# Designing a minibinder against TsaE

The surface this binder covers is an exposed strand, the loop leading into it and a nearby helix. They belong to TsaE, a tRNA threonylcarbamoyladenosine biosynthesis protein from the Bacteroidota/Chlorobiota group. Every structure and binding effect described here is predicted by computation, not measured.

Target sequence: MCSDLLPAATASVAETIHLGEQIAARLQPGDVVALTGDLGAGKTHLAKGLVRGLGGDPEAVTSPTFVLVTEHATDPPVRHLDLYRLETEHELDSIGLDELLNDPEHVTLVEWPERARDRFPAHTLVLRLSHEGGDQRRIEQAEALPADTP

Starting binder, 92 residues: SYITQSHLFREPSFDEEALKKIRQRLYEHYKSMGLSEEEIQAILNVVRSLNVREEIRVGNVTLTVTVNLIPDKEDPDYSFALIKVRIERHPQ

Predicted complex (target, then binder):
Amino acid sequence: MCSDLLPAATASVAETIHLGEQIAARLQPGDVVALTGDLGAGKTHLAKGLVRGLGGDPEAVTSPTFVLVTEHATDPPVRHLDLYRLETEHELDSIGLDELLNDPEHVTLVEWPERARDRFPAHTLVLRLSHEGGDQRRIEQAEALPADTP
Amino acid sequence: SYITQSHLFREPSFDEEALKKIRQRLYEHYKSMGLSEEEIQAILNVVRSLNVREEIRVGNVTLTVTVNLIPDKEDPDYSFALIKVRIERHPQ
Repeated sequence: MCSDLLPAATASVAETIHLGEQIAARLQPGDVVALTGDLGAGKTHLAKGLVRGLGGDPEAVTSPTFVLVTEHATDPPVRHLDLYRLETEHELDSIGLDELLNDPEHVTLVEWPERARDRFPAHTLVLRLSHEGGDQRRIEQAEALPADTP
Repeated sequence: SYITQSHLFREPSFDEEALKKIRQRLYEHYKSMGLSEEEIQAILNVVRSLNVREEIRVGNVTLTVTVNLIPDKEDPDYSFALIKVRIERHPQ
């Protein structure tokens, strides 16, 4: 899907947001994007770019550890999930995660996808973000989600 | 246009002390999002009860707040509160 854009290196928040906008141009309703990487690796900034690229307000995208789901009224609509605080299968079931991940009308962005790694559809775009020092980040497409770490 | 944000809390019970902690967390979050004090207090006032849905107009903003209590099917000593906040800003 994004082999001409990734892997990428970015040198600033603005460049990470711009890369998100470029990736967003390739997304269609029903697509799922899983964002993995450590805290501070730029996941939220990439999510801001993805939301902006789909016509949403990037300022409505917040650092997400408290907010479980943010829905943006874009076209296609965007659902941004942050699974950081969910620890059990019961919590995932209580929010209807399978229905959220298989929604044909939304683009779904998921931070901390490791919490639910066995639930993702096969076509999920897995993006791994990592620090490269200072404001530099590396963003690459990964074949699989990493194991959930407590 | 609008946004909707969902928050999930897990507690053995949602007594007044639990709801007060939840309201403090919601206050800090929506303050950081730049909502006005009046908008935030409208949200928090709904989060005094369970299983409610309220629509509140504050100036050119419509807030829809839902507080749903959901049993934890796998652990009967706990329940979830799923709190949804829809924020719709209207042009002036």

The binder's first strand pairs with the target's through backbone hydrogen bonds. Every swap is made in the binder, and each design is compared with the reference, the best design so far.

## The first strand and its surroundings

Problem: Gln5 packs against target Val67 and Thr70 and hydrogen-bonds to Thr70, while Glu74 rests on target His90. Is a design with Gln5 to Asn and Glu74 to Arg predicted to at least match the reference?

Solution: No, it falls far short. No reliable bound structure emerges, so neither swap can be singled out.

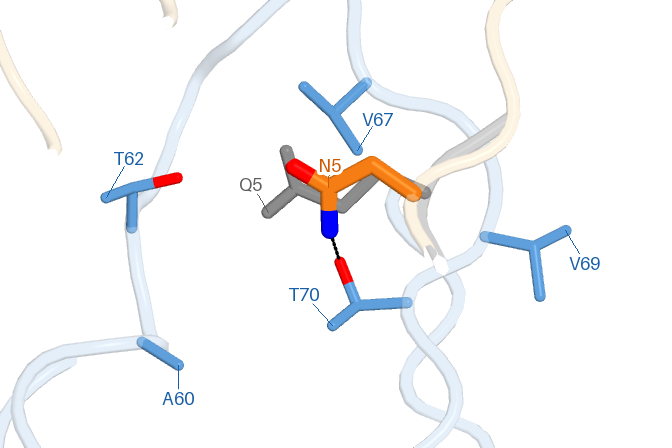
Gln5 to Asn near target Val67 and Thr70, with the old side chain gray, the new one orange and target residues blue. Each close-up shows one of several predicted models, with close polar atoms joined by dashes; the description keeps to bonds found in a majority of the models.

Problem: Ser6 pairs its backbone with target Leu68 and Val69 and touches Val69. Is Ser6 to Trp enhancing, neutral or detrimental for predicted affinity?

Solution: Strongly enhancing, and this becomes the reference. Trp keeps those contacts, reaches target Ile95 and Leu100, and packs against and hydrogen-bonds to target Glu71. Its broad ring probably buries hydrophobic surface that serine leaves open.

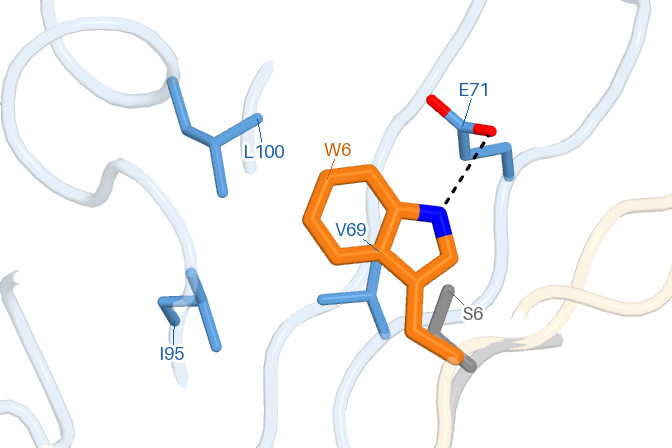
Ser6 to Trp among target Val69, Glu71, Ile95 and Leu100.

Problem: Arg10 has no lasting contact with the target. Is Arg10 to Lys predicted to be better, worse or a tie?

Solution: A tie, so Arg stays. Lys keeps the positive charge and only grazes target Glu91.

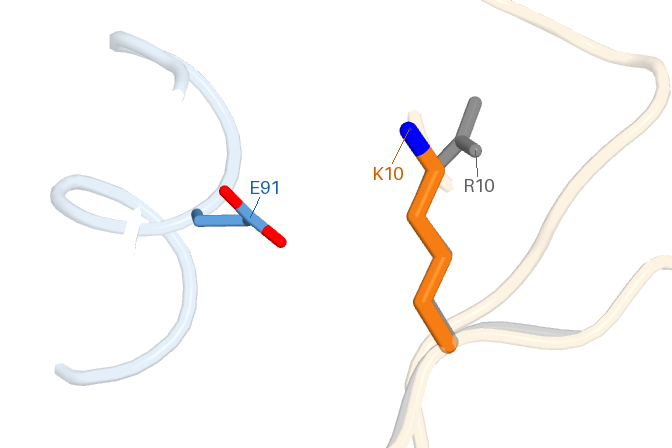
Arg10 to Lys near target Glu91.

Problem: His29, on the binder's first helix, lies against target Phe66 and Val67. Does His29 to Tyr improve the modelled fit?

Solution: No, predicted binding worsens. Tyr adds contact with target Thr62, but binder Gln5 loses its hydrogen bond to target Thr70. In these surroundings, the larger ring may disturb its neighbours.

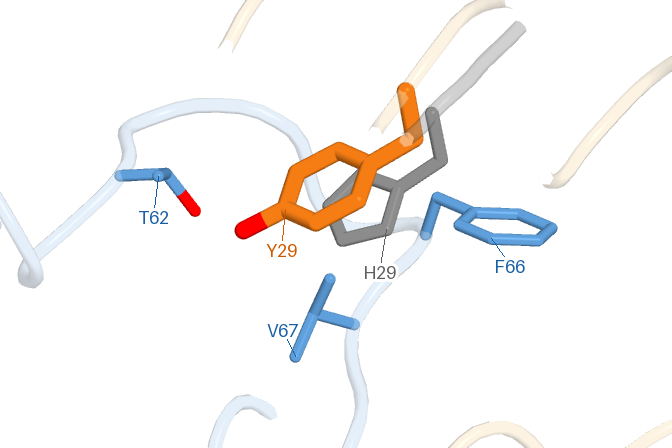
His29 to Tyr beside target Thr62, Phe66 and Val67.

## Around target Thr70 and His90

Problem: Gln5 touches target Val67 and bonds to Thr70. Does Gln5 to Val clear the reference's bar for predicted binding?

Solution: No, it misses by a wide margin. Val keeps only the Val67 contact. With its neighbours unchanged, the shorter side chain probably leaves this site underfilled.

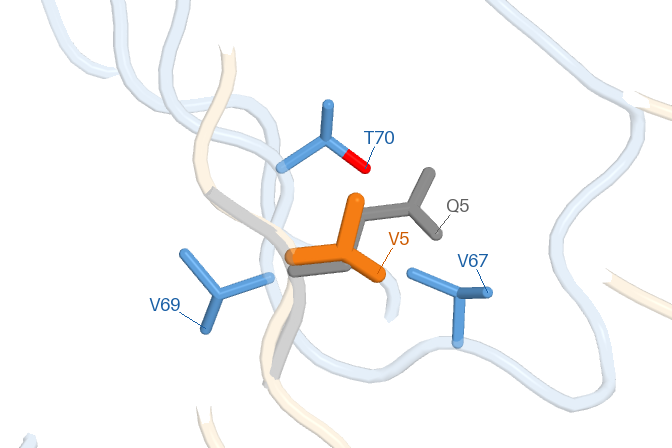
Gln5 to Val near target Val67, Val69 and Thr70.

Problem: Ile3 brushes target Ala60, Glu71 and His72; Glu74 touches target His90; Phe80 covers target His90, Glu91 and Ser94. How would you classify the predicted effect of Ile3 to Asn, Glu74 to Gln and Phe80 to Gln?

Solution: Detrimental. Asn3 makes little contact and Gln74 stays on His90. Gln80 trades its packing for a hydrogen bond to Ser94, and binder Gln5 loses its bond to target Thr70. Lost packing is one plausible cause.

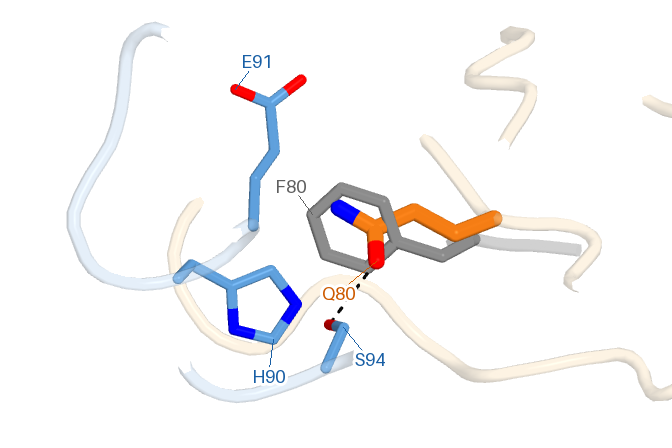
Phe80 to Gln beside target His90, Glu91 and Ser94.

Problem: Gln5 offers target Thr70 both packing and a hydrogen bond. Which predicted tag suits Gln5 to Tyr: better, worse or tie?

Solution: Worse. Tyr packs on target Val67 and Thr70 without the bond, and binder Phe80 loses contact with target His90. Bulk alone does not seem to replace glutamine.

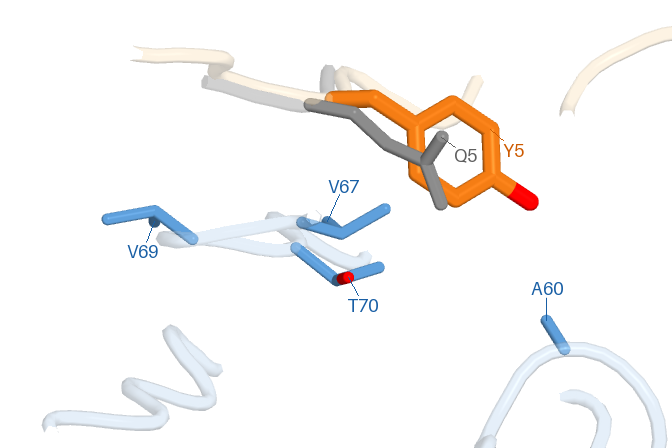
Gln5 to Tyr near target Ala60, Val67 and Thr70.

Problem: Starting again from Gln5 and its contacts with target Val67 and Thr70, does Gln5 to Arg improve complementarity?

Solution: No, predicted binding weakens. Arg keeps the packing and the Thr70 bond, and adds a bond to the backbone of target Ala60. The contacts do not explain the loss.

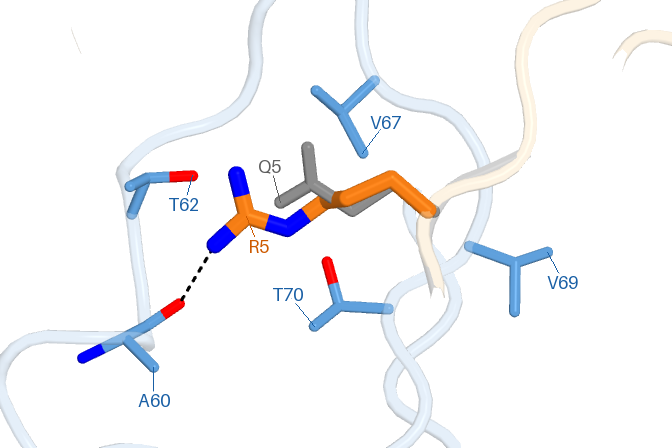
Gln5 to Arg near target Ala60, Val67 and Thr70.

## Along the paired strands

Problem: Thr4 pairs its backbone with target Glu71 and packs against it. Is Thr4 to Phe predicted to hold its own against the reference?

Solution: Yes, it matches it, and Thr stays. Phe keeps both contacts. Binder Tyr2 gains packing and a hydrogen bond at Glu71 while binder Trp6 loses them, perhaps an even exchange.

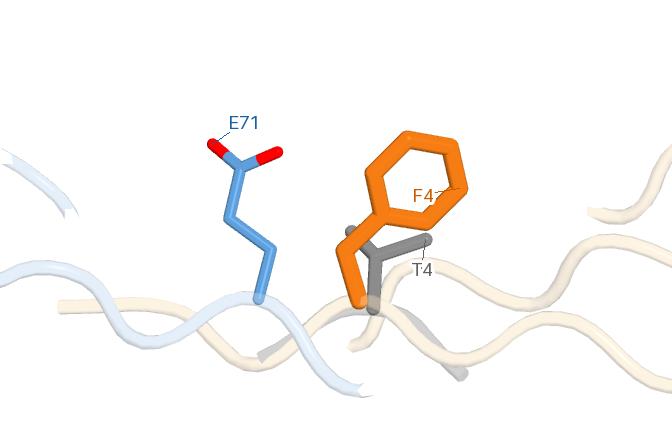
Thr4 to Phe beside target Glu71.

Problem: Gln5 meets target Val67 and Thr70, Phe9 meets target Phe66, and Glu74 meets target His90. Are Gln5 to Phe, Phe9 to Ile and Glu74 to Lys together predicted to be enhancing, neutral or detrimental?

Solution: Neutral, so the reference stands. Each keeps its packing partners. The Thr70 bond goes, while binder His7 gains one to the backbone of Phe66, so gains may offset losses.

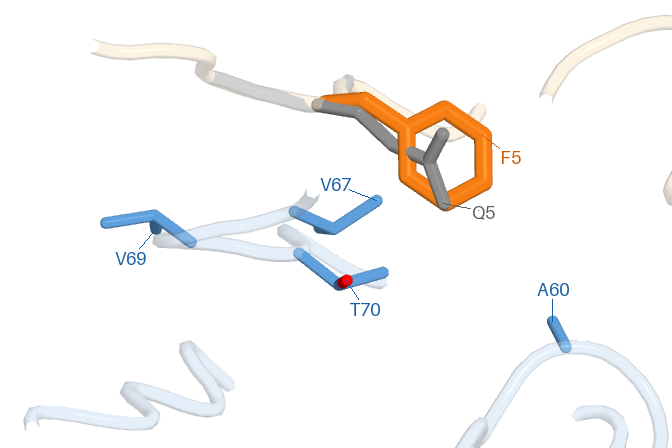
Gln5 to Phe near target Ala60, Val67 and Thr70.

Problem: Tyr2 packs on target Ala73 and pairs with its backbone. In predicted binding, is Tyr2 to Asp better, worse or tied?

Solution: Tied, and Tyr stays. Asp loses the packing but keeps the pairing, suggesting that the backbone matters more here. Binder Gln5 also loses its bond to target Thr70, so that bond alone cannot decide outcomes.

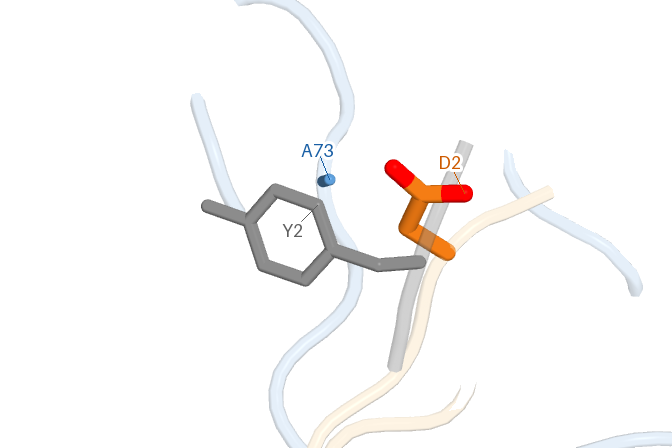
Tyr2 to Asp beside target Ala73.

Problem: Ile3 grazes the target, Trp6 spans target Val69, Glu71, Ile95 and Leu100, and His29 touches target Phe66 and Val67. Do Ile3 to Tyr, Trp6 to Ile and His29 to Tyr improve the fit?

Solution: No, predicted binding is far worse, with no dependable bound structure. Losing Trp6 is a reasonable suspect, though this design cannot separate the swaps.

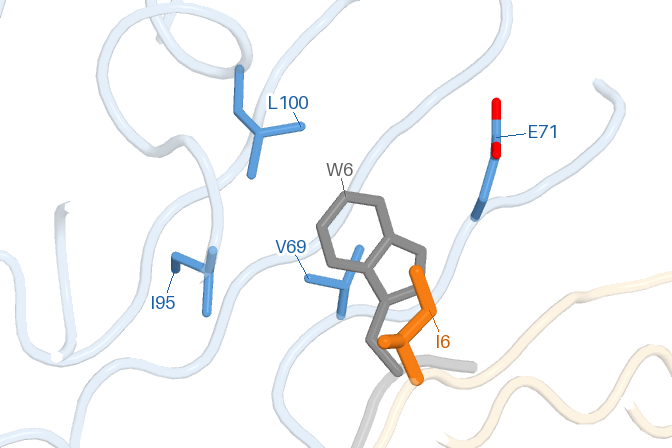
Trp6 to Ile among target Val69, Glu71, Ile95 and Leu100.

## The target's helix and loop, and the strand between

Problem: Arg10 lacks a regular partner, and Phe80 lies on target His90, Glu91 and Ser94. Do Arg10 to Lys and Phe80 to Ile clear the predicted bar?

Solution: Yes, they surpass it, giving a new reference. Ile keeps the same partners, and Lys skims target Thr88 and Glu91. Binder Leu8 shifts from target Glu91 to Leu68. Since Lys10 alone ties, the smaller Ile80 may fit the helix better, possibly with help from Lys10.

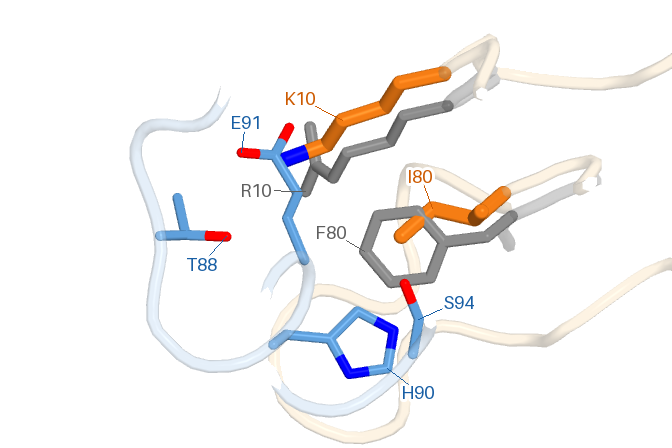
Phe80 to Ile and Arg10 to Lys near target Thr88, His90, Glu91 and Ser94.

Problem: Thr4 pairs with and packs on target Glu71, and His29 touches target Phe66 and Val67. How do Thr4 to Val and His29 to Tyr affect predicted affinity?

Solution: They are neutral, and neither is kept. Both retain their contacts, and position 4 again seems tolerant, probably because its hydrogen bonding uses the backbone.

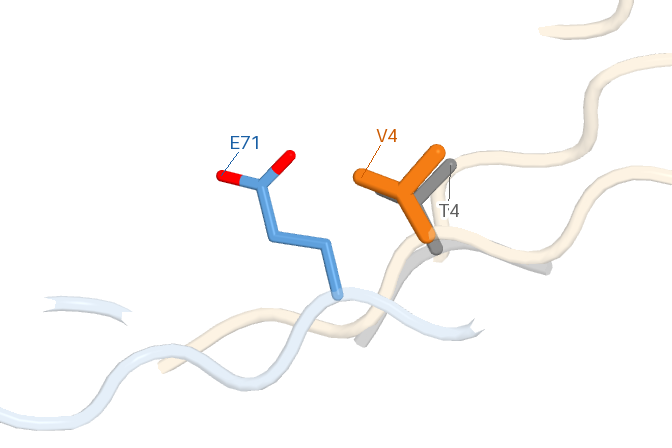
Thr4 to Val beside target Glu71.

Problem: Gln5 now packs on target Val67 and Thr70 without a hydrogen bond. Arg25 touches target Phe66, and Ile80 covers target His90, Glu91 and Ser94. What predicted tag fits Gln5 to Tyr, Arg25 to Lys and Ile80 to Phe?

Solution: Much worse. All three keep their partners, so contacts offer no explanation. The result does agree with the earlier cost of Tyr5 and the gain accompanying Ile80.

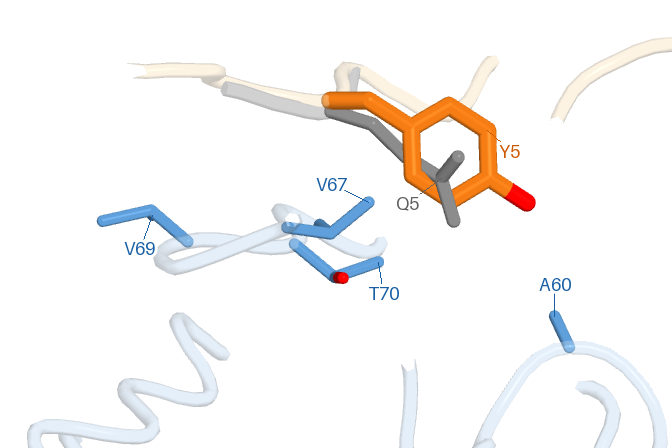
Gln5 to Tyr near target Ala60, Val67 and Thr70.

Problem: Trp6 packs on target Val69, Glu71, Ile95 and Leu100 and hydrogen-bonds to Glu71. Does Trp6 to Phe improve complementarity?

Solution: No, predicted binding drops sharply. Phe keeps the backbone pairing but packs only on Val69. An aromatic ring is apparently not enough without tryptophan's reach, and Phe also lacks its hydrogen-bond donor.

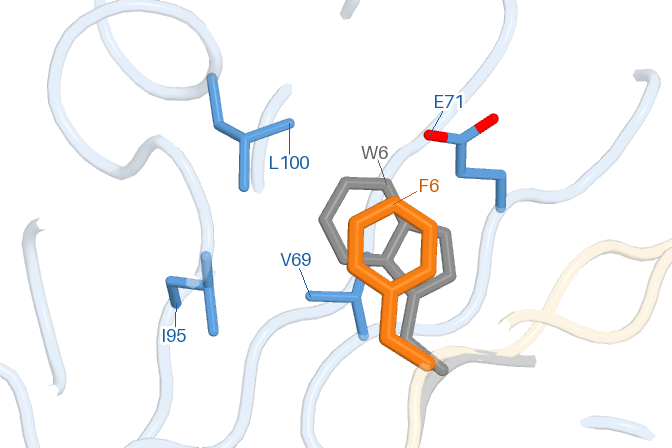
Trp6 to Phe among target Val69, Glu71, Ile95 and Leu100.

Problem: Gln5 touches target Val67 and Thr70, while His7 and His29 both touch target Phe66 and Val67. Are Gln5 to Val, His7 to Phe and His29 to Tyr predicted to at least equal the reference?

Solution: Yes, they surpass it and are carried forward. Val5 touches Val67, both rings pack on Phe66 and Val67, and Tyr29 also reaches target Pro64. Binder Leu8 gains backbone pairing with Phe66. Val5 and Tyr29 each lose when tried alone, so the three may work as a hydrophobic cluster. Phe7's own share is untested.

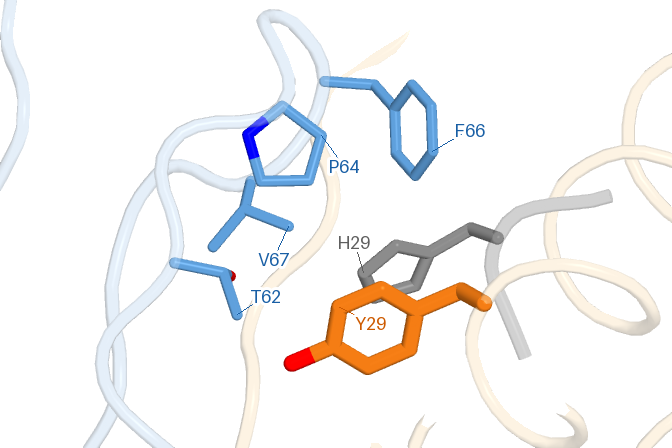
His29 to Tyr beside target Pro64, Phe66 and Val67.

Problem: Leu8 packs on target Leu68, and its backbone bonds to target Phe66 and Arg85. Asp72 hydrogen-bonds to target His90, near the like charge of target Glu91, and Glu74 also touches His90. Classify the predicted effect of Leu8 to Lys, Asp72 to Pro and Glu74 to Tyr.

Solution: Detrimental. Lys8 gains a salt bridge to Glu91 and packing on target Leu86 but loses the Arg85 bond, as does binder Lys10. Pro72 and Tyr74 scarcely reach His90. These losses may outweigh the salt bridge.

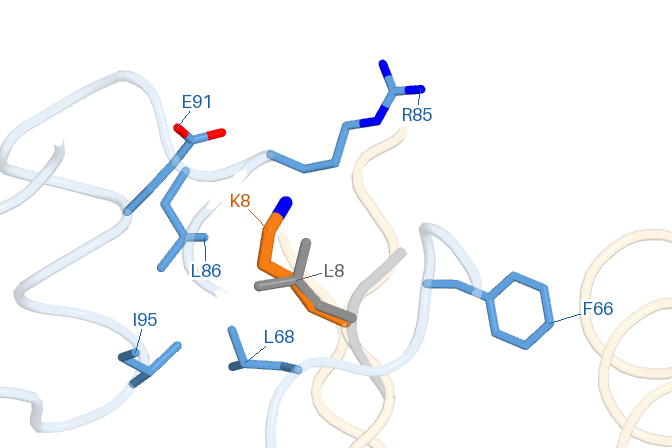
Leu8 to Lys near target Leu68, Arg85, Leu86 and Glu91.

## The whole interface

The best design carries Val5, Trp6, Phe7, Lys10, Tyr29 and Ile80. It is predicted to bind far better than the start, with a confidently modelled interface.

Final binder: SYITVWFLFKEPSFDEEALKKIRQRLYEYYKSMGLSEEEIQAILNVVRSLNVREEIRVGNVTLTVTVNLIPDKEDPDYSIALIKVRIERHPQ

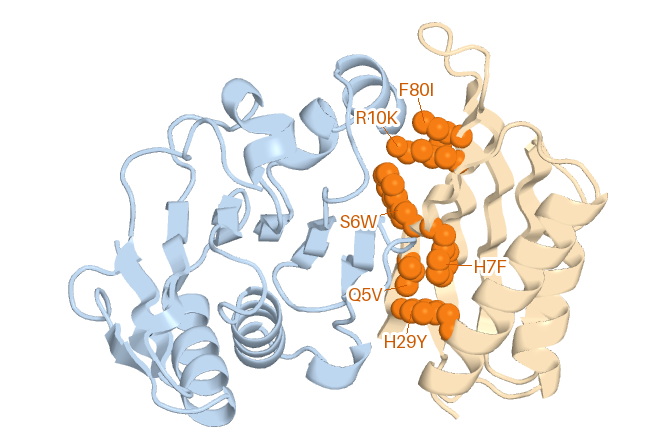
The final complex, with the target pale blue, the binder pale orange and the changed side chains as orange spheres.

The predictions favor a binder strand paired along target Phe66 to Ala73, with Trp at position 6 lying over target Val69 and Leu100. Around target Pro64, Phe66 and Val67, they favor Val5, Phe7 and Tyr29 together. Near the target's helix they favor Ile80 with Lys10, although Ile80 shows no steady contact in the final model; Lys10 forms a salt bridge to target Glu91 there. Binder positions 2 and 4 tolerate the side chains tried.

The predictions argue against shrinking Trp6, changing Gln5 or His29 in isolation, and giving up hydrophobic packing or the target His90 contacts in exchange for a new polar interaction.